Designing a minibinder for the ribonuclease P protein

How does a small protein settle against a surface where oily side chains lie among arginines, lysines and exposed backbone? Covering the oily groups releases water, but any polar group covered along with them needs a new partner. That is the problem posed by this site on the ribonuclease P protein component from Gammaproteobacteria. Every structure here is computed, and every effect on binding comes from a calculated assessment of the interface, not a measurement.

Target sequence: MTGAVATYPPAYRLRTAACFQRVFRHCDFKVSDRYITVLAKYNTLDHPRLGTVVSIKNAGNAVKRNRIKRLIRESFRFHRSEMGNVDLVVLVRAGISACNNPKIFRALEAHWRKIAAHA

Starting binder, 94 residues: GVIDQFSDKSKKLIKKYGITEEDLEDADNLDKKVAKKYKKLLISIGKNSKVSSPLFKELLEDALDLIDDFKDDDDKDEILLLVFMIIYMAENSQ

Modelled complex:
């Protein structure tokens, strides 16, 4: 089902060498909890961008990986006007799929608020 | 270019496995042939790196698994992201 995944338009994605080099060479700050880490780098665009690292191993299987990616993207979409001009990399850890949707959304929202406070 | 921004050690490995500026420029350029080059690079980094962090080892395993079975543009984005992240983690650590 590509429809749910297609709500993640290209303009909001980290896809190029230039963006990856900026984030990973000199990350500006990091927000972490047990299951979710967000690396953040200020950009010069008028909107944030998102990249995700959700391995099948950490999610448990391909279906669960797709669920976690969808939840991250939905949370990003709902909050992106609040986050400022940042490039974001979201990494998840093993055990994330045992968390229900409200718990994941609350964790992401707390991370987004900390990122917005740095802006 | 892109390759010039890496350390001399990383540049040598990237060139050794035939990875080009075009390969690295955009995730859209990832195909099975380029993926094989990335797999060789990442295995070499894993063997030669002094990085001991559990996160580094986890990301390396994630990247190698995804390279073997990527399916869509999301996977290509994630692979390229991991390639850059792993290279810089290896450069920035002891």
């Amino acid at each position: 089902m590509t429809g749910a995944v297609a709500t993640y338009p290209p303009a909001y994605r980290l896809r190029t060498a230039a963006c990856f080099q900026r984030v990973f060479r000199h990350c500006d700050f990091k927000v972490s909890d047990r299951y979710i880490t967000v690396l953040a780098k200020y950009n010069t665009l008028d909107h944030p961008r998102l990249g995700t690292v959700v391995s099948i191993k950490n999610a448990g299987n391909a279906v669960k990986r797709n669920r976690i990616k969808r939840l991250i993207r939905e949370s990003f979409r709902f909050h992106r006007s609040e986050m400022g001009n940042v490039d974001l990399v979201v990494l998840v850890r093993a055990g994330i799929s045992a968390c229900n949707n409200p718990k994941i959304f609350r964790a992401l929202e707390a991370h987004w608020r900390k990122i917005a406070a740095h802006a | 270019g892109v390759i010039d921004q890496f350390s001399d050690k990383s540049k040598k490995l990237i060139k050794k496995y035939g990875i080009t500026e075009e390969d690295l420029e955009d995730a859209d350029n990832l195909d099975k042939k380029v993926a094989k080059k990335y797999k060789k690079l990442l295995i070499s980094i894993g063997k030669n790196s002094k990085v001991s962090s559990p996160l580094f080892k986890e990301l390396l395993e994630d990247a190698l698994d995804l390279i073997d079975d990527f399916k869509d543009d999301d996977d290509k984005d994630e692979i390229l992201l991991l390639v850059f992240m792993i290279i810089y983690m290896a450069e920035n650590s002891q």

Each variant is made from the current lead, initially the starting binder, and compared with it. Substitutions always refer to the binder.

1. Q: L82, in binder helix 5, rests against target V53. What does L82M do? A: The modelled interface deteriorates. Methionine still meets V53, while binder D26 loses its salt bridge to target R15. The more flexible chain may cost more to hold in place without adding a contact.

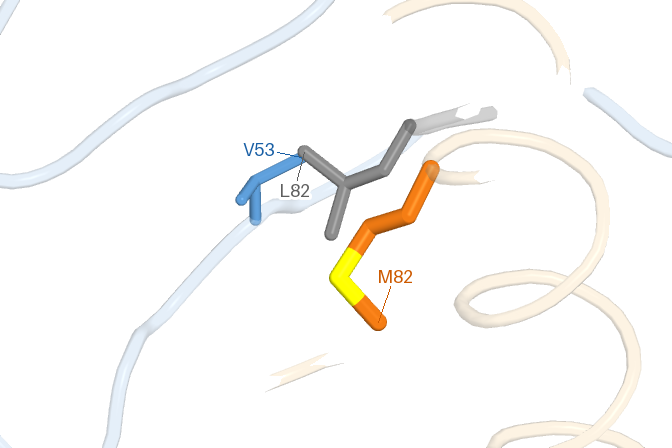
L82M beside target V53, with the old side chain in gray, the new one in orange and the target in blue. Dashes in these pictures mark polar contacts in a single prediction; the description keeps to bonds found in a majority of the models.

2. Q: L81, also in helix 5, sits among target F20, F24, G51, V53 and V89. How does L81E fare? A: It is expected to be a far weaker binder, and no reliable bound arrangement emerges. The likely cause is the cost of stripping water from a carboxylate to place it in a nonpolar pocket.

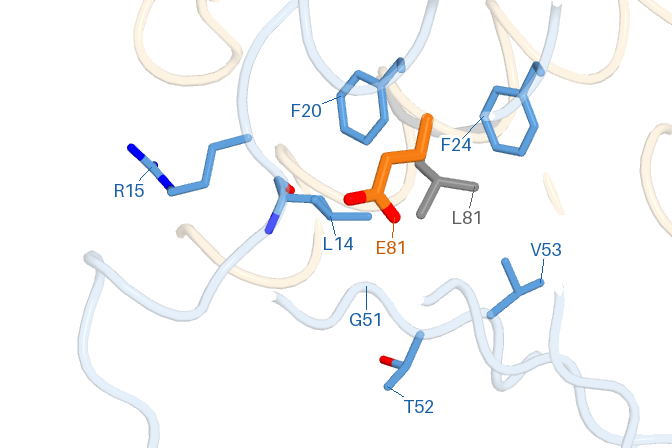
L81E laid onto the earlier design's pose, with target L14, R15, F20, F24, G51, T52 and V53.

3. Q: L55, in binder helix 4, only grazes target R93. What follows from L55F? A: The modelled interaction is essentially unchanged, and leucine stays. The ring lies against R93, but binder E58 loses its hydrogen bond to target N58, so gain and loss may cancel.

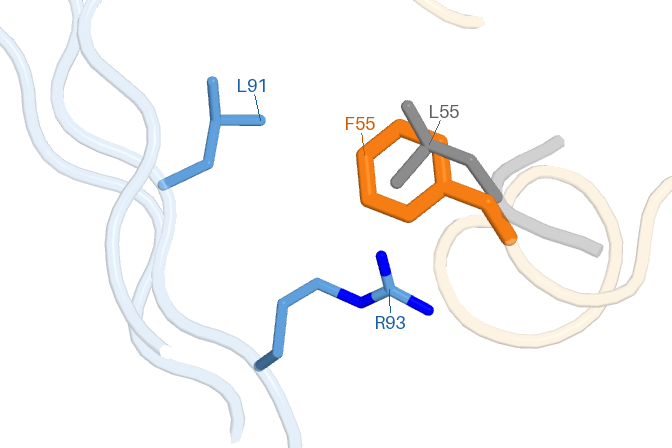
L55F with target L91 and R93.

4. Q: Binder L81 occupies the pocket between target F20, F24, G51, V53 and V89. What happens with L81A? A: The modelled interface deteriorates sharply. Alanine reaches only F20, and new contacts elsewhere, including a salt bridge from binder E91 to target R25, do not make up the difference. Shortening this side chain alone probably leaves the pocket underfilled.

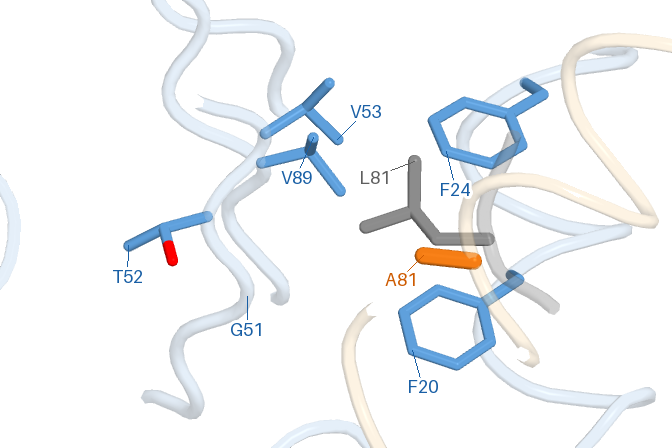
L81A with target F20, F24, G51, T52, V53 and V89.

5. Q: In binder helix 5, D74 forms salt bridges with target K69 and R73, and D77 with target R15. What do D74T and D77G do together? A: The modelled interaction gets much weaker. Threonine finds no lasting partner, glycine merely brushes target R15 and F20, and binder D26 and D75 also lose their salt bridges. Removing acids from this basic region is the likely cause, though the substitutions cannot be judged separately.

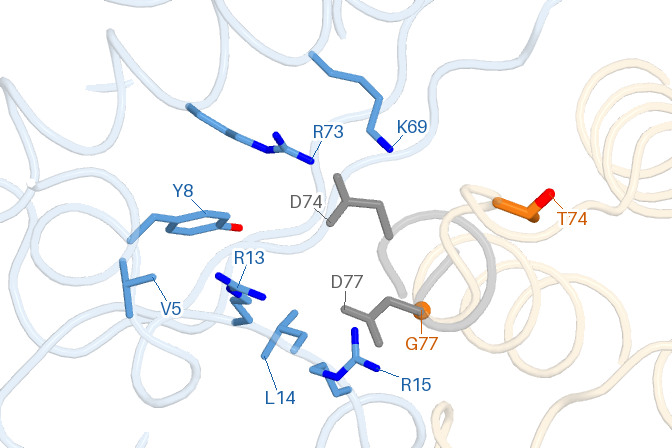
D74T and D77G with target residues including R13, R15, K69 and R73.

6. Q: Binder D77 lies against target R15 and pairs with its charge. What is the effect of D77Q alone? A: A much weaker binder is expected. Glutamine hydrogen-bonds to target Y8 and the backbone of target L14 and L50, but the bridge to R15 goes, as does the one from binder D75 to target R65. Neutral hydrogen bonds seem a poor exchange for charge pairing here.

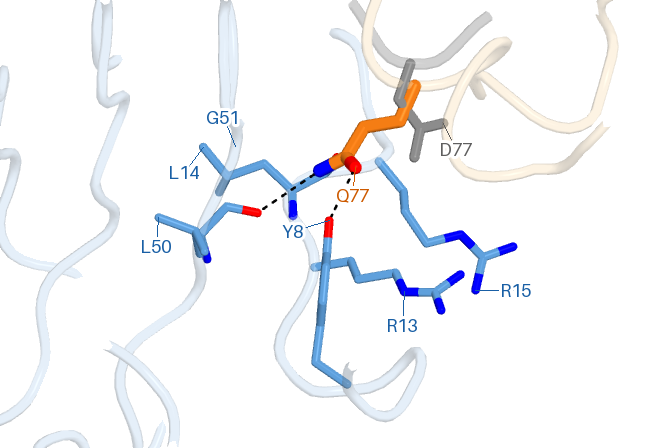
D77Q with target Y8, R13, L14, R15, L50 and G51.

7. Q: Binder D65, in helix 4, has no regular target contact, while binder D77 pairs with target R15. What comes of D65Y with D77E? A: The modelled interface improves, and this variant becomes the current lead. Tyrosine rests on target I56, and glutamate forms salt bridges with both target R13 and R15. An extra methylene plausibly lets the acid span the arginines, although either substitution could contribute to the gain.

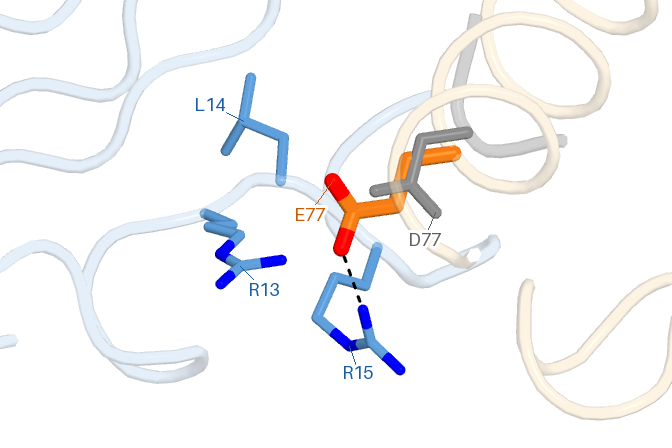
D77E with target R13, L14 and R15.

8. Q: M85, in binder helix 5, touches target F24 and L91. How does M85L compare? A: The modelled interaction gets weaker. Leucine keeps F24 but misses L91, and binder Y88 trades packing against target Q21 for a hydrogen bond to the F24 backbone. Methionine's longer, unbranched chain probably spans this patch better.

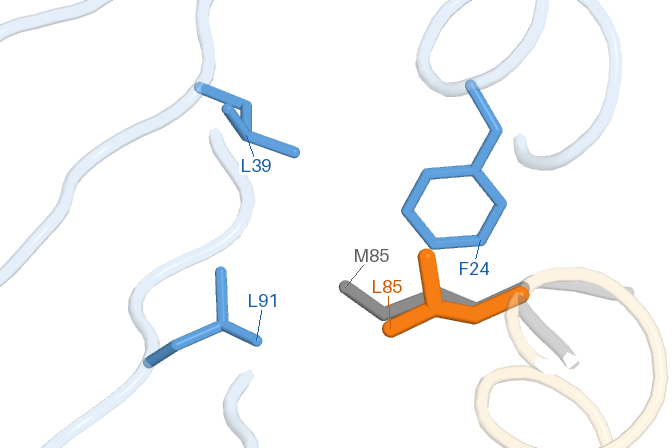
M85L with target F24, L39 and L91.

9. Q: Binder E77 pairs with target R13 and R15, and binder M85 meets target F24 and L91. What if E77D accompanies M85L? A: The modelled interface deteriorates greatly. Aspartate retains only R15, and leucine only F24. The setback exceeds that from M85L alone, which suggests that glutamate's reach matters in its own right.

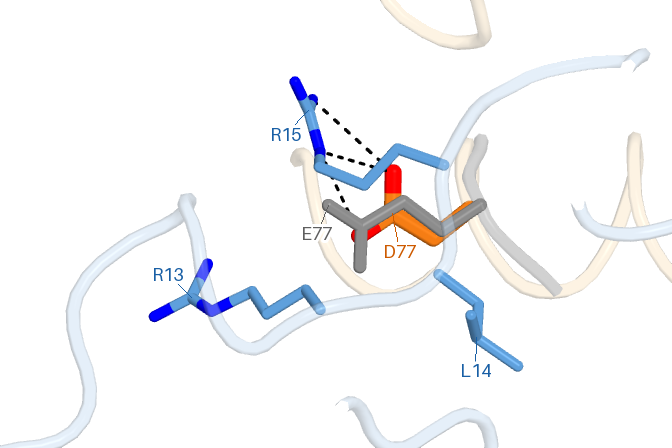
E77D with target R13, L14 and R15.

10. Q: Binder L80, in helix 5, leans on target F20, a turn away from where binder E77 bridges target R13 and R15. What do E77D and L80Y produce? A: The variant is expected to bind far more weakly. Tyrosine keeps the F20 contact, but aspartate loses R13, and the backbone hydrogen bond from binder E25 to target A17 disappears. The shorter acid is again a plausible cause, with tyrosine's share unresolved.

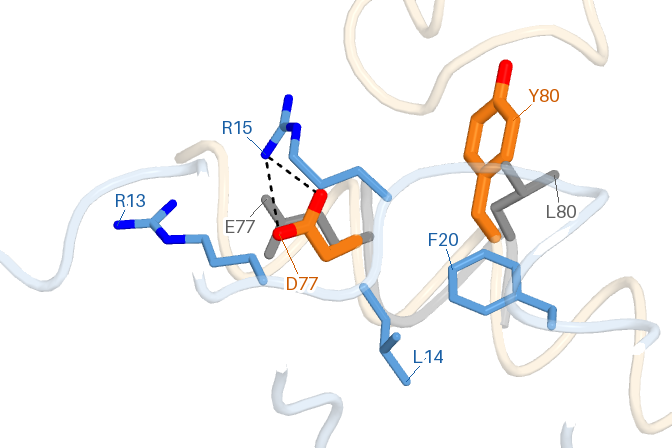
E77D and L80Y with target R13, L14, R15 and F20.

11. Q: In binder helix 5, L81 fills the pocket around target F20, F24 and V53, while F84 covers target A17, F20, Q21 and F24. What results from L81G with F84M? A: The modelled interaction stays about level, and the current lead is retained. Glycine hardly reaches the pocket, methionine keeps the ring's partners, and binder L24 gains packing and a backbone hydrogen bond with target A17. Some repacking may compensate, but given the L81A result, the contacts do not explain this tolerance.

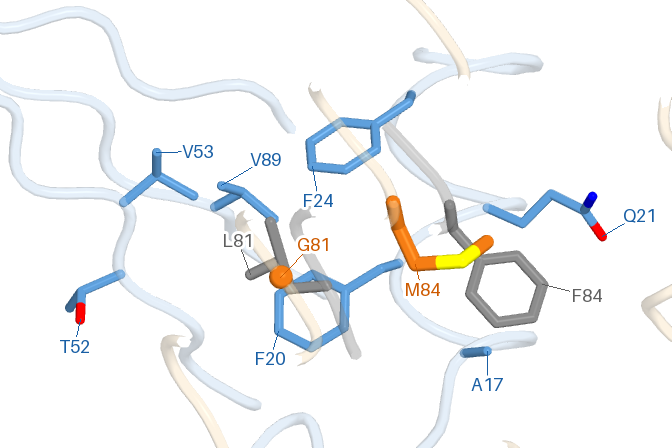
L81G and F84M with target A17, F20, Q21, F24, T52, V53 and V89.

12. Q: In the binder's loops, F6 skims target Q21, and A27 lies against target R15, sharing a backbone hydrogen bond with it. How do F6Y and A27L fare together? A: The modelled interface deteriorates severely, and the binder cannot be placed with confidence. Leucine might crowd the close approach to R15, or tyrosine might disturb its own loop, but there are no dependable contacts to distinguish these ideas.

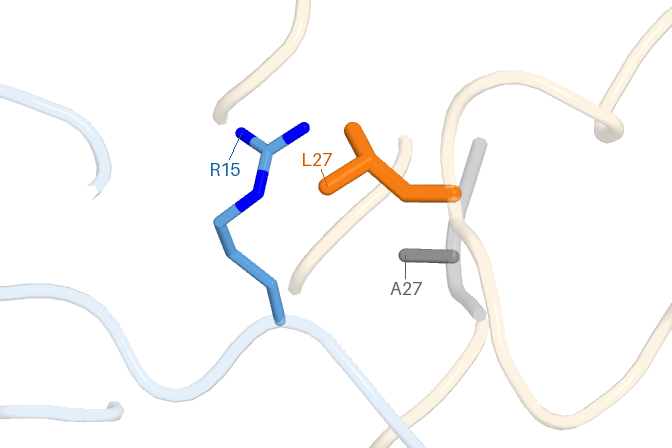
A27L with target R15.

13. Q: Binder D74 lies against target K69 and R73 and forms salt bridges with both. What does D74E change? A: Predicted binding is much the same, so aspartate stays. Glutamate holds R73 and lets go of K69. This position appears to accept either acid, perhaps because pairing with R73 is enough.

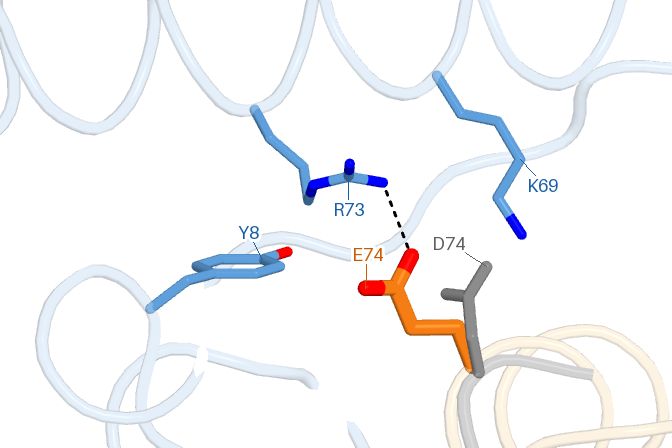
D74E with target Y8, K69 and R73.

14. Q: In the current lead, L55 has no persistent target contact, and E77 pairs with target R13 and R15. What follows from L55F with E77L? A: A far weaker binder is expected, with no trustworthy bound structure. Since L55F made little difference in the starting binder, suspicion falls on E77L, which offers the arginines a hydrocarbon in place of a countercharge.

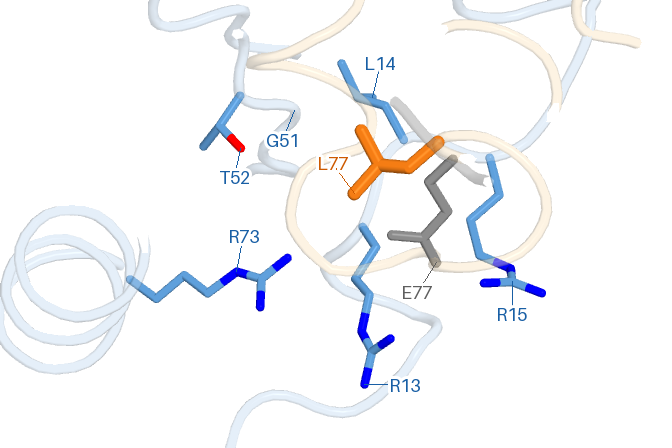
E77L laid onto the earlier design's pose, with target R13, L14, R15, G51, T52 and R73.

15. Q: E58, in binder helix 4, hydrogen-bonds to target N58. What happens with E58F? A: The modelled interaction weakens. The ring rests against target K57 but cannot make the hydrogen bond. This polar, positively charged edge of the site probably suits an acid better than an aromatic group.

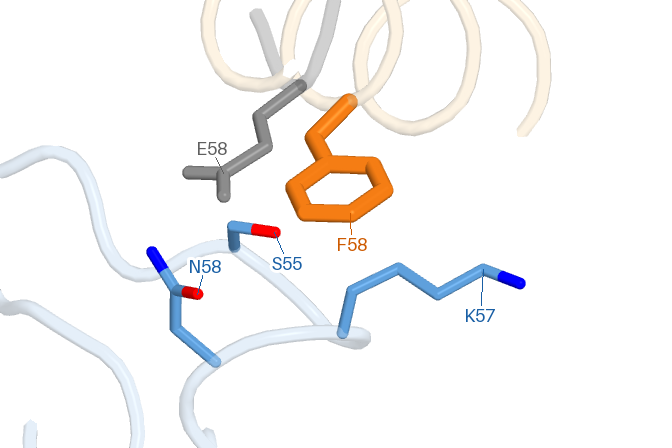
E58F with target S55, K57 and N58.

16. Q: D62, also in binder helix 4, sits against target S55. What is the effect of D62Q? A: The modelled interaction gets stronger, making this variant the current lead. Glutamine keeps the S55 contact and hydrogen-bonds to the backbone of target V54 and I56. Its longer side chain ends in an amide that can both donate and accept, which likely suits this exposed backbone.

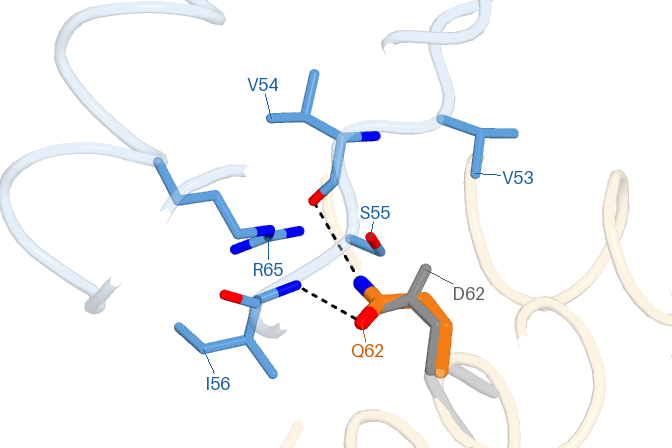
D62Q with target V53, V54, S55, I56 and R65.

17. Q: Binder loop residue F6 makes only glancing contact with target Q21. How does F6I turn out? A: The modelled interface deteriorates markedly. Isoleucine sits more firmly on Q21, but binder Q5 loses its contacts with target Q21 and R25, and binder L24 replaces E25 as the backbone partner of target A17. Phenylalanine may help indirectly, by positioning its neighbours.

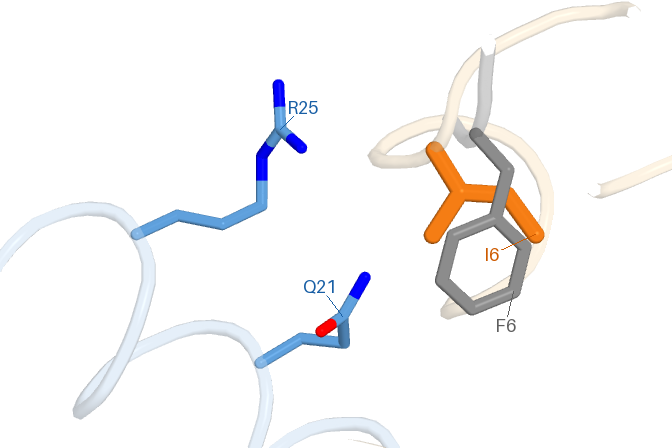
F6I with target Q21 and R25.

18. Q: Binder L81 still nestles among target F20, F24, G51, V53 and V89. What does L81G do alone? A: It is expected to give a much weaker binder. Glycine scarcely reaches F20, and binder V2, Q5 and E25 lose their earlier hydrogen bonds. An emptied pocket is the likely cause, as with L81A. The earlier glycine variant that held level differed in having M84 and D62, so the cost seems to depend on the surrounding residues.

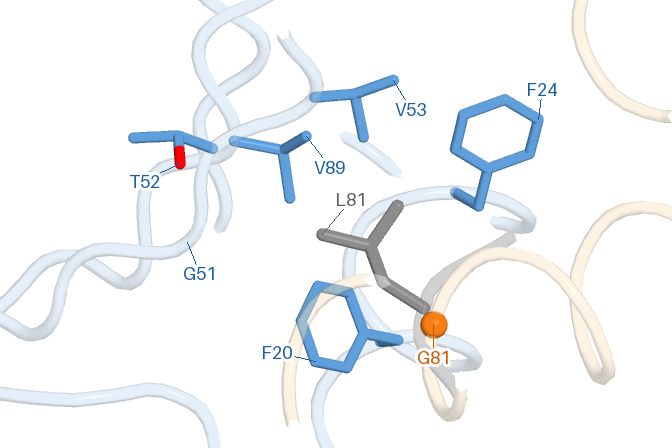
L81G with target F20, F24, G51, T52, V53 and V89.

The best design overall carries D62Q, D65Y and D77E. Its interface is predicted with confidence, and it is expected to be a far stronger binder than the starting design.

Final sequence: GVIDQFSDKSKKLIKKYGITEEDLEDADNLDKKVAKKYKKLLISIGKNSKVSSPLFKELLEQALYLIDDFKDDDDKEEILLLVFMIIYMAENSQ

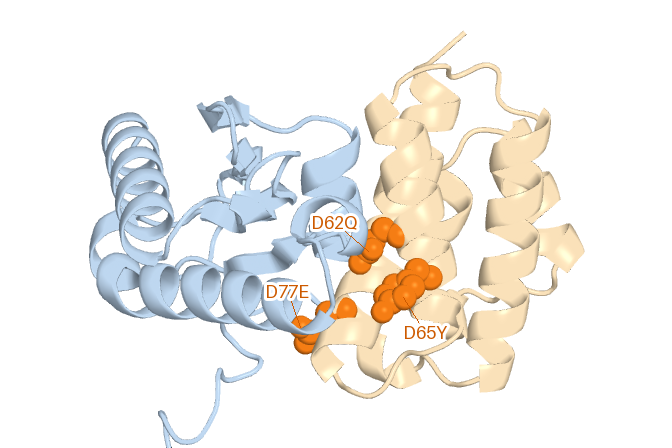
The whole final complex, with the target in pale blue, the binder in pale orange and the side chains that differ from the start as orange spheres.

The predictions favor a binder whose helix 5 presents a hydrophobic face flanked by acids. Binder L81 fills the pocket around target F20, F24 and V53, and M85 extends to target L91, while binder L80, L82, F84 and Y88 cover the surrounding surface. Shape counts as well as oiliness: leucine is preferred to methionine at 82, and the reverse holds at 85.

Around that face, the models favor acids that reach the target's basic residues. Glutamate is the preferred choice at binder position 77, where it engages target R13 and R15, and either acid serves at 74. Binder D75 and E78 pair with target R65, and binder D26 and D28 with target R15, though these acids are not tested by substitution. In helix 4, the predictions favor glutamate at 58 and glutamine at 62 for hydrogen bonding. Binder Y65 adds packing against target I56, but its separate value is unknown.

The predictions argue against putting an acid at binder position 81 or shrinking that residue on its own, neutralizing or shortening E77, and exchanging E58 for phenylalanine. They also favor leaving the binder's loops around F6 and A27 intact, since even a residue with little direct contact may hold its neighbours in place.